A nanobody against bacterial glucose 1-dehydrogenase 1

The nanobody covered a largely hydrophobic surface of bacterial glucose 1-dehydrogenase 1, formed by one face of a helix and the neighbouring strands and loops. All structures and changes in binding described here were computed, with nothing measured.

Target: MKRLEGKTAIVTGAAQGLGEAIAIRLAKEGCAGVTLADLQTEKAQAVAQGIEAESPWCKTLVVKCDVTSEADVIEMVQRHLQAFGKLDIMVANAGILIAHDITEFPADQWKRW

Starting nanobody: QVQLVESGGGSVQAGGSLRLSCAASGSIFSIFYMGWYRQAPGKQRELVAAILLGVSTHYADFVKGRFTISRDNAKNTVYLQMNSLKPEDTAVYYCKAVTLSGRGGRGVADYWGQGTQVTVSS

Here is the predicted structure of the unmutated complex.
Amino acid sequence: MKRLEGKTAIVTGAAQGLGEAIAIRLAKEGCAGVTLADLQTEKAQAVAQGIEAESPWCKTLVVKCDVTSEADVIEMVQRHLQAFGKLDIMVANAGILIAHDITEFPADQWKRW
Amino acid sequence: QVQLVESGGGSVQAGGSLRLSCAASGSIFSIFYMGWYRQAPGKQRELVAAILLGVSTHYADFVKGRFTISRDNAKNTVYLQMNSLKPEDTAVYYCKAVTLSGRGGRGVADYWGQGTQVTVSS
């Protein structure tokens, strides 16, 4: 059984680095939807394609987002909700900001991310 | 339902400092934006500073390094440290939060505090 089965997530900075790694891991753990938010949308699209190939249960959405822009951040969340109907997990700057209904995931296991 | 309570306003001489606090309560676990706005008499409300996604900061151009926004996650409180205050900073300061709304984070809603007065005299 996958730990995040059916959950949906937004990851910012997802085009490369730690954000890319987190997005890949969330999909492997069973997320049904992952939004990859970044200014570098071509790189984020490549990550999304890799996720869908490796984790075919996971649908992806790429959103161009400047994380210092109120309008971009609100639009990012709204587009995610339009695509997936809910938001369970938000990861910003490699930190978990929102985590709905994953309390059975012990806090020490989040450190291995 | 999110409730926001501002505090820390008051009167100060030009060049002085104040620290505003905005304490959030209620359904706070899904807040992804908190910001400070101000409204002077006869003017429209304007953005001063914001924390986006818990970590990214934005400042209006008129701040010019005088104010610092910060967040205490343990207390669900956002602060505005205002230094080098000028008479033109006189305004009511409001806190805004934007959050997921509904069960399971199915929508978006924004909330405002009641405001706190800042008065800077020459």

Numbering is sequential along each chain, without an antibody scheme. Every replacement was in the nanobody, and the residues it touched were the target's. Each round was compared with the working design, the best so far.

The first round made L52I and S56F in CDR2, where Leu52 lay against the target's Thr68, Ser69, Glu70 and Val73, and Ser56 against Val67. The pair was predicted to strengthen binding and became the working design. Ile52 packed on Val67, Thr68 and Val73, while Phe56 extended from Val67 to Ala92 and Asn93. The ring probably covered surface that serine could not reach, though neither replacement was tested alone.

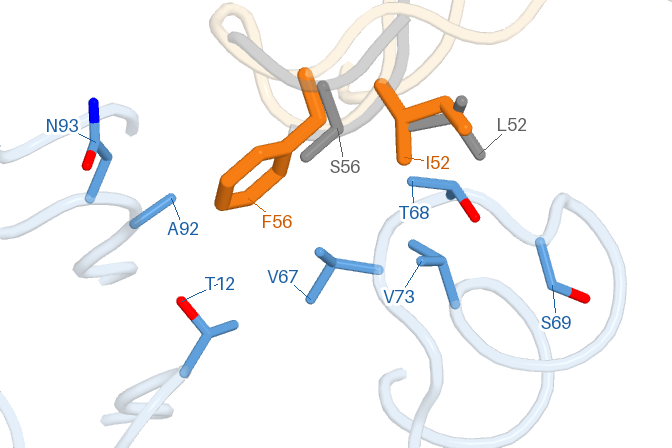
L52I and S56F near the target's Val67, Thr68, Val73, Ala92 and Asn93, with old side chains gray, new ones orange and target residues blue. Throughout, dashed lines are the polar contacts of just the one model drawn; only those that persist from model to model count as bonds in the text.

Next came H58L in CDR2 and R106L in CDR3. His58 rested on Thr68, and Arg106 grazed Leu81 and Gly85. The variant ranked far lower. Leu58 only brushed Thr68, as Leu106 did Leu81, so polar side chains had perhaps been exchanged for greasy ones with little to bury them.

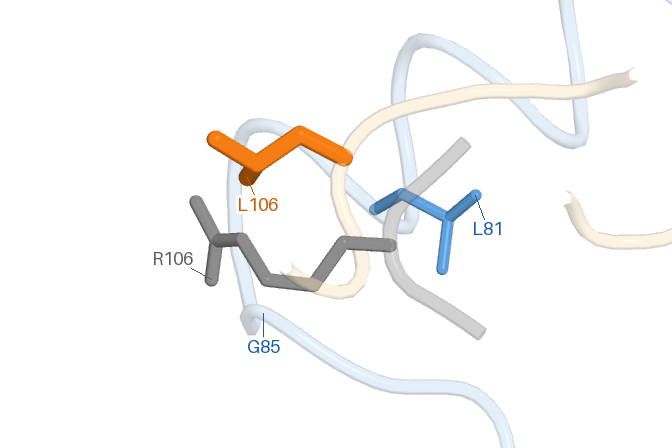
R106L beside the target's Leu81 and Gly85.

F32L in CDR1 was paired with V98S in CDR3. Phe32 spanned Val73, Ile74 and Val77 on the target helix, and Val98 met Ile74. This design came out behind in the prediction. Leu32 kept only Val77 and Ser98 hardly reached the helix, which suggested that the smaller side chains left it poorly covered.

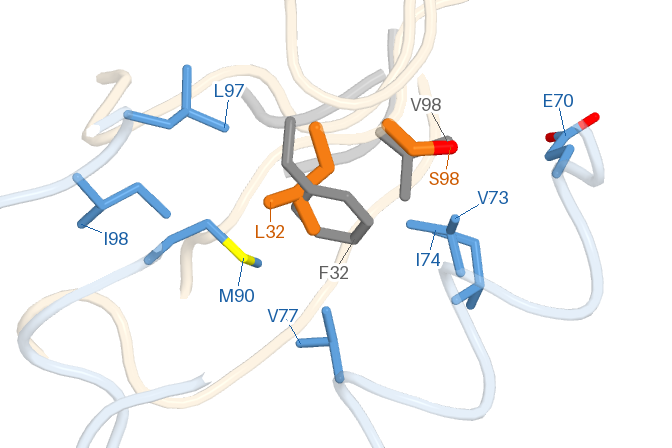
F32L and V98S near the target's Glu70, Val73, Ile74 and Val77.

I52F and L53M altered adjacent CDR2 residues. Ile52 touched Val67, Thr68 and Val73, and Leu53 sat among Val73, Met76, Met90, Ala92 and Leu97. Binding was predicted to weaken. Phe52 gained Thr12 and Met90 but lost Thr68, while Met53 left Val73 and Met76 and reached Ile96. Both remained hydrophobic, so shape was the likelier problem.

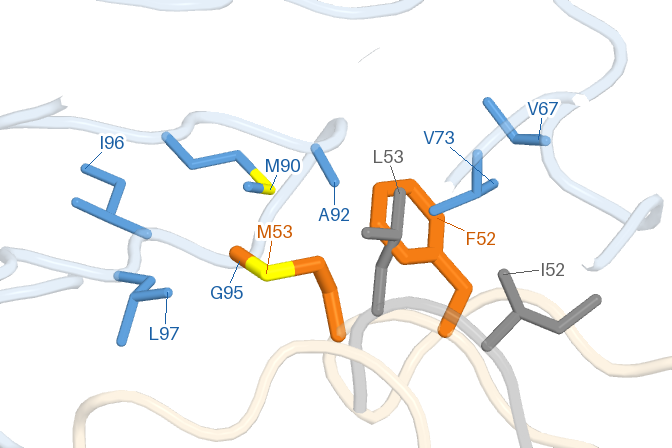
I52F and L53M near the target's Val67, Val73, Met90, Ala92 and Leu97.

Another round combined F32L, at the ring lying along the helix, with V55E, where the CDR2 valine packed on Ala92 and Asn93. It fell far behind in the prediction. Leu32 again held only Val77, and Glu55 kept only Asn93. A charge beside nonpolar surface may have compounded the loss of the ring.

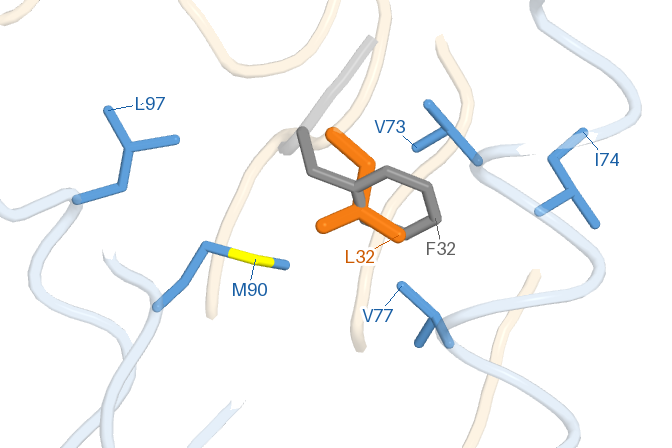
F32L by the target's Val73, Ile74 and Val77.

F29W replaced a CDR1 residue that skimmed Ile98, while L53I changed the leucine in the hydrophobic hollow around Met76 and Met90. The result ranked lower. Trp29 gained no packing from its bulk, and Ile53 lost Met76, possibly because a side chain branched nearer the backbone fitted less deeply.

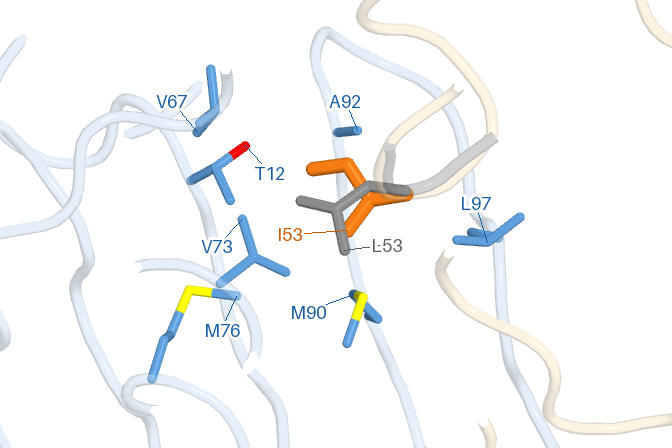
L53I among the target's Val73, Met76, Met90, Ala92 and Leu97.

L53Y changed the same nestled leucine, together with G54P at a glycine in light contact with Leu97. These were predicted to weaken binding greatly. The nanobody shifted, leaving both new residues just grazing Met90, and its Tyr33 lost a hydrogen bond to the target's Glu70. Either tyrosine's bulk or proline's rigidity could have displaced the loop.

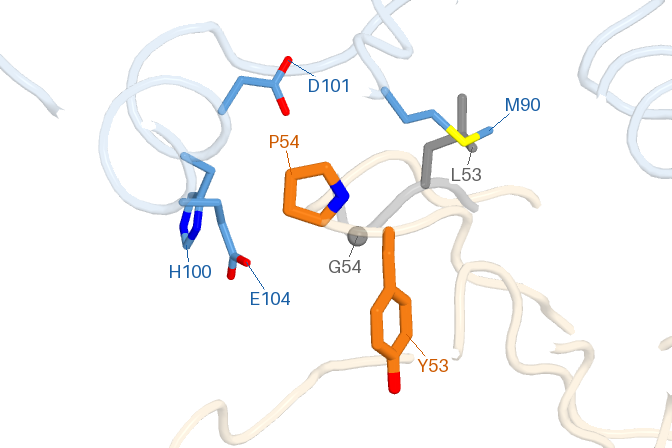
L53Y and G54P near the target's Met90 and His100, with the old binder laid onto the new pose.

I52L restored the original leucine where isoleucine touched Val67, Thr68 and Val73, and V108Y replaced a CDR3 valine on Val77 and Gln78. The ranking was essentially unchanged, and the working design stayed. Leu52 traded Val67 for Ser69, while Tyr108 traded Val77 for Ile74 and hydrogen-bonded to Gln78. Gains and losses may have cancelled.

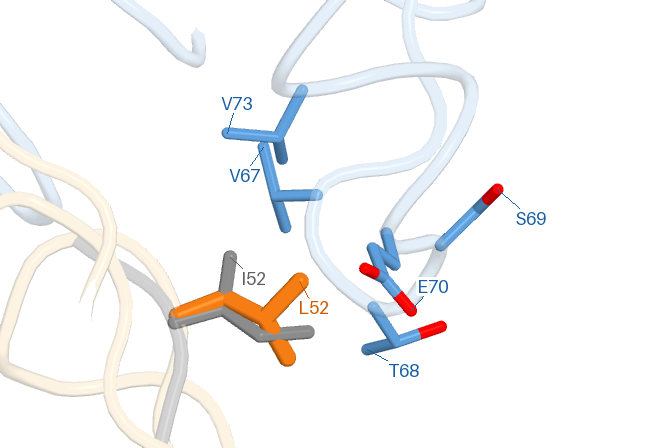
I52L beside the target's Val67, Thr68, Ser69 and Val73.

Y33L and F56Y followed. Tyr33 in CDR1 packed against Glu70 and hydrogen-bonded to it, and Phe56 covered Val67, Ala92 and Asn93. The pair came out behind in the prediction. Leu33 still touched Glu70 but had no hydroxyl to offer, and Tyr56 retained only Val67. Either loss could have accounted for the decline.

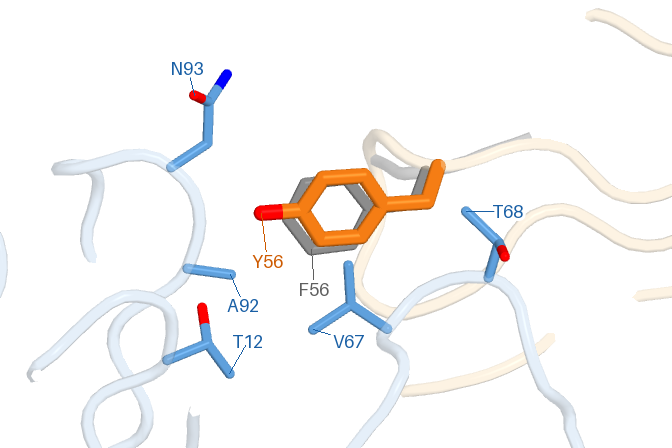
F56Y near the target's Val67, Ala92 and Asn93.

I52H replaced the isoleucine on Val67, Thr68 and Val73, and R106V the arginine skirting Leu81 and Gly85. This variant ranked much lower, with no reliable binding geometry. A polar ring may have suited the valines poorly, though the arginine's removal could also have mattered.

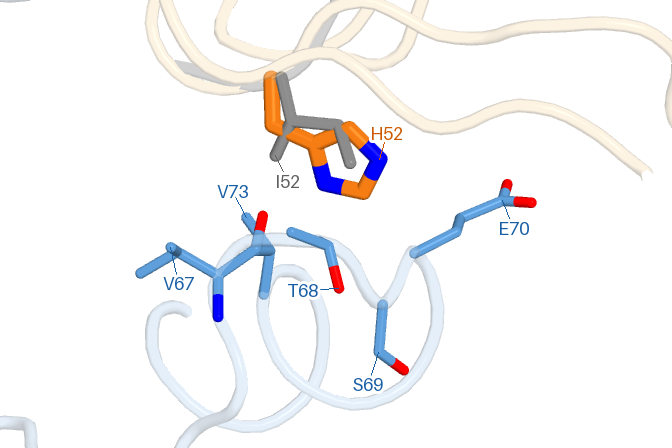
I52H by the target's Val67, Thr68 and Val73.

Within CDR3, G104V changed a glycine brushing Lys86, and V108A trimmed the valine on Val77 and Gln78. Predicted binding weakened sharply, and the nanobody could not be placed with confidence. Alanine would cover less of the helix, and valine might restrict a turn that glycine allowed.

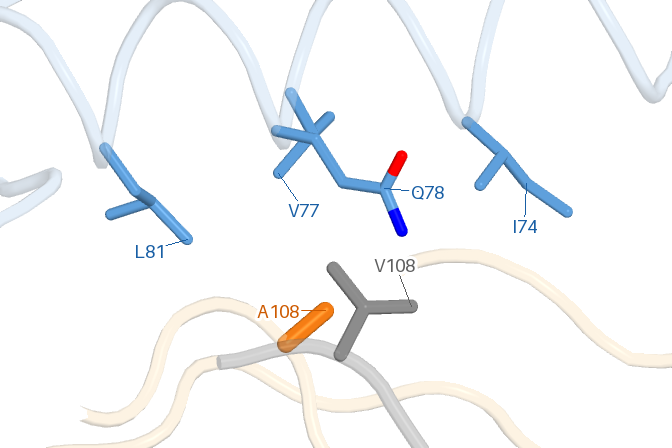
V108A near the target's Val77 and Gln78.

Y33F removed the hydroxyl bonded to Glu70, while L53Y again replaced the leucine in the hollow. The design came out far behind in the prediction, its placement uncertain. A lost hydrogen bond and a crowded hollow were both plausible causes.

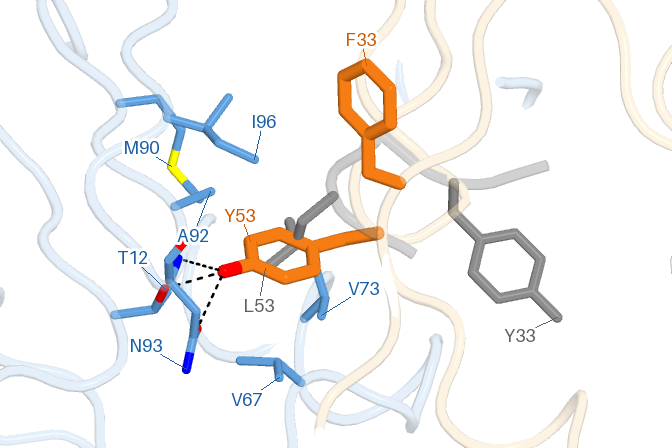
L53Y and Y33F, with the target's Val67, Val73, Met90 and Ala92.

F32M exchanged the ring on Val73, Ile74 and Val77, and L53W the leucine between Met76 and Met90. Together they ranked far lower and gave no dependable pose. Tryptophan was probably too large, and flexible methionine may have been a poor substitute for a flat ring.

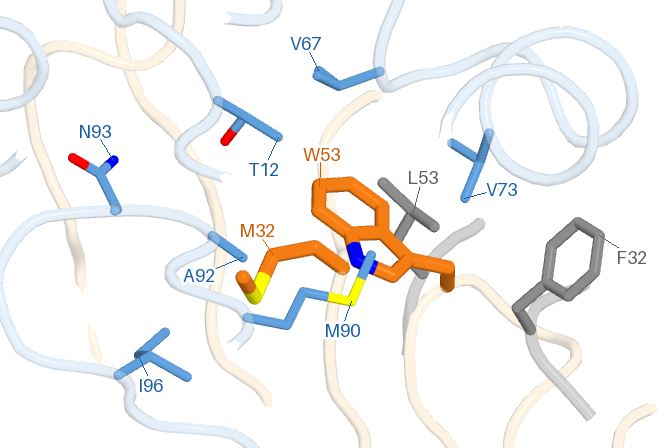
L53W and F32M, with the target's Val73, Met90 and Ala92.

L53N, again at the leucine in the hollow, came with G107N, at a CDR3 glycine grazing Leu81. Binding was predicted to weaken greatly, and no convincing complex emerged. Asparagine is close to leucine in size, but its amide would find few partners among hydrophobic side chains.

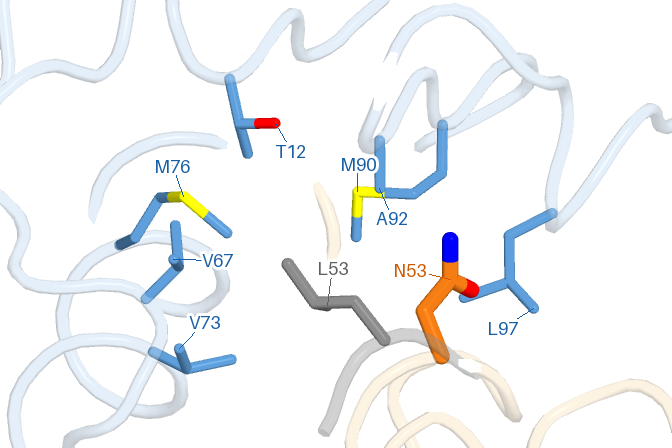
L53N among the target's Val73, Met76, Met90 and Leu97, with the variant laid onto the earlier design's pose.

Y33S replaced the tyrosine bonded to Glu70, and G104R the glycine near Lys86. The pair fell far behind in the prediction, without a settled pose. Serine was probably too short to reach Glu70, and arginine would bring bulk and positive charge toward the target's lysine.

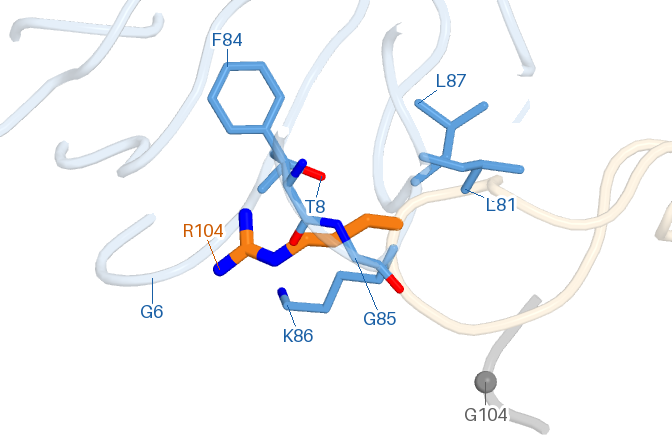
G104R near the target's Leu81, Lys86 and Leu87, with the variant laid onto the earlier design's pose.

K96F and G105R both lay in CDR3, where Lys96 formed a salt bridge with Glu70 and Gly105 lightly touched Leu81. They ranked far lower, and the binding position was unresolved. Phenylalanine could not balance the glutamate's charge, although losing the glycine may also have disturbed the loop.

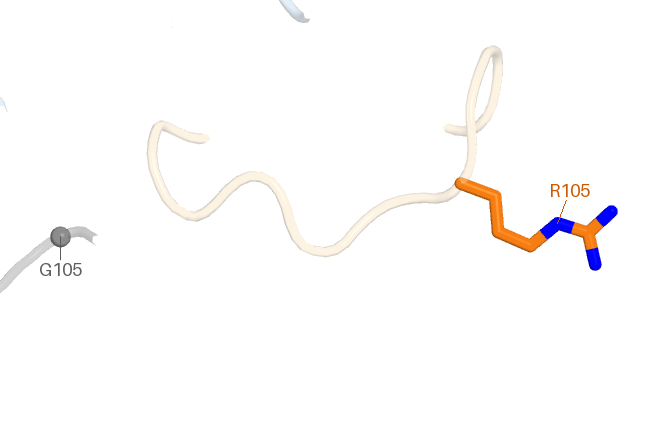
G105R, with the variant laid onto the earlier design's pose and no target residue close enough to draw.

R103P changed a CDR3 arginine with no consistent target contact, and G107N returned to the glycine grazing Leu81. This pair was predicted to strengthen binding and became the working design. Pro103 made no stable contact and Asn107 still only grazed Leu81, so contacts did not explain the gain; the loop may have stiffened helpfully. That Asn107 was tolerated here pointed to L53N as the earlier liability.

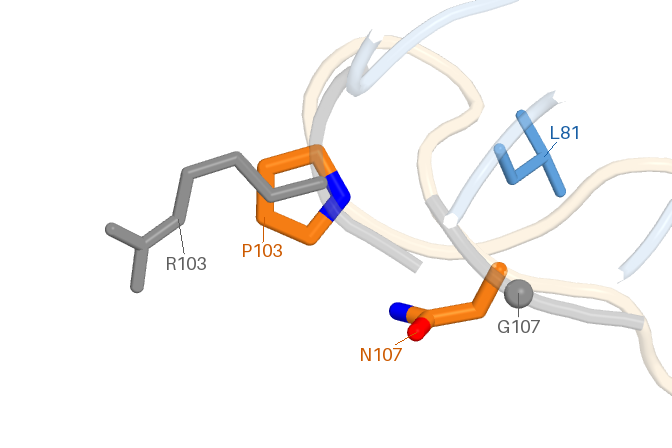
G107N and R103P, with the target's Leu81.

F29S and H58K replaced residues that by then only skimmed Ile98 and Thr68, respectively. The variant came out ahead in the prediction and was kept. Ser29 and Lys58 made the same faint contacts, leaving the cause unclear. Polar side chains may suit these edges, consistent with the lower ranking of the variants carrying Trp29 or Leu58.

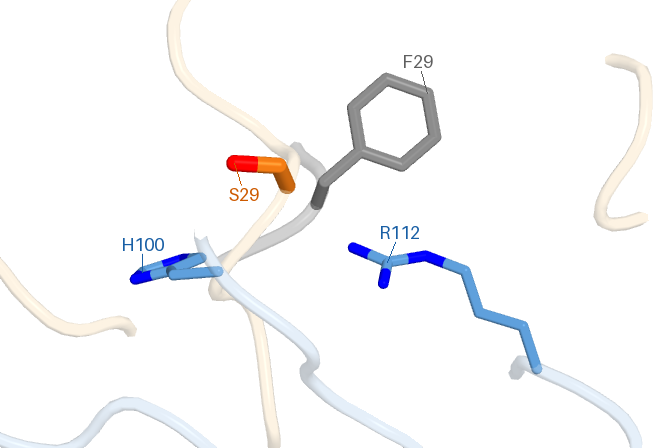
F29S near the target's His100 and Arg112.

That design was the best overall. It carried F29S, L52I, S56F, H58K, R103P and G107N, ranked far higher than the starting nanobody, and had a confidently predicted interface.

Final nanobody: QVQLVESGGGSVQAGGSLRLSCAASGSISSIFYMGWYRQAPGKQRELVAAIILGVFTKYADFVKGRFTISRDNAKNTVYLQMNSLKPEDTAVYYCKAVTLSGPGGRNVADYWGQGTQVTVSS

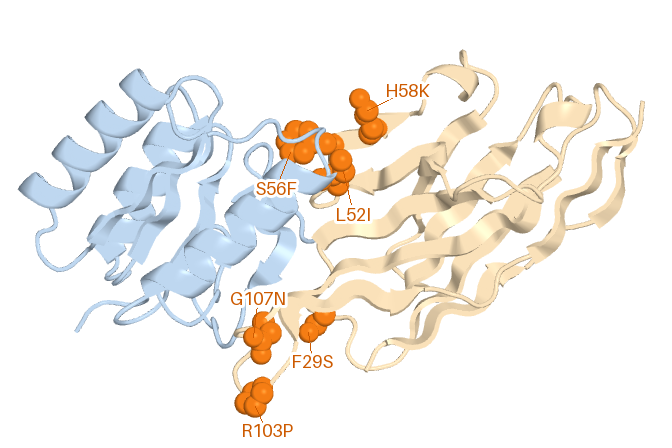
The final complex, with the target pale blue, the binder pale orange and side chains that differ from the start as orange spheres.

Since replacements always came in pairs, preferences at single positions remained inferences. The predictions favored a well-fitted hydrophobic centre: nanobody Leu53 in the hollow around the target's Met76 and Met90, Phe32 along Val73 and Val77, an aliphatic residue at 52, and Val55 and Phe56 over Val67, Ala92 and Asn93. The nanobody's Val98 and Val108 covered more of the helix, and its Leu100 met Leu87. The target's Glu70 was best served by hydrogen bonds from Tyr33 and framework Tyr37 and a salt bridge from Lys96, while its His100 took a hydrogen bond from Ser30.

At the margins, the predictions favored polar residues at nanobody positions 29 and 58, and proline at 103 together with asparagine at 107. They went against variants that replaced Leu53, even conservatively, gave up the Phe32 ring, removed a partner of Glu70, put a charge at 55, made Arg106 hydrophobic, or added side chains at Gly104 or Gly105.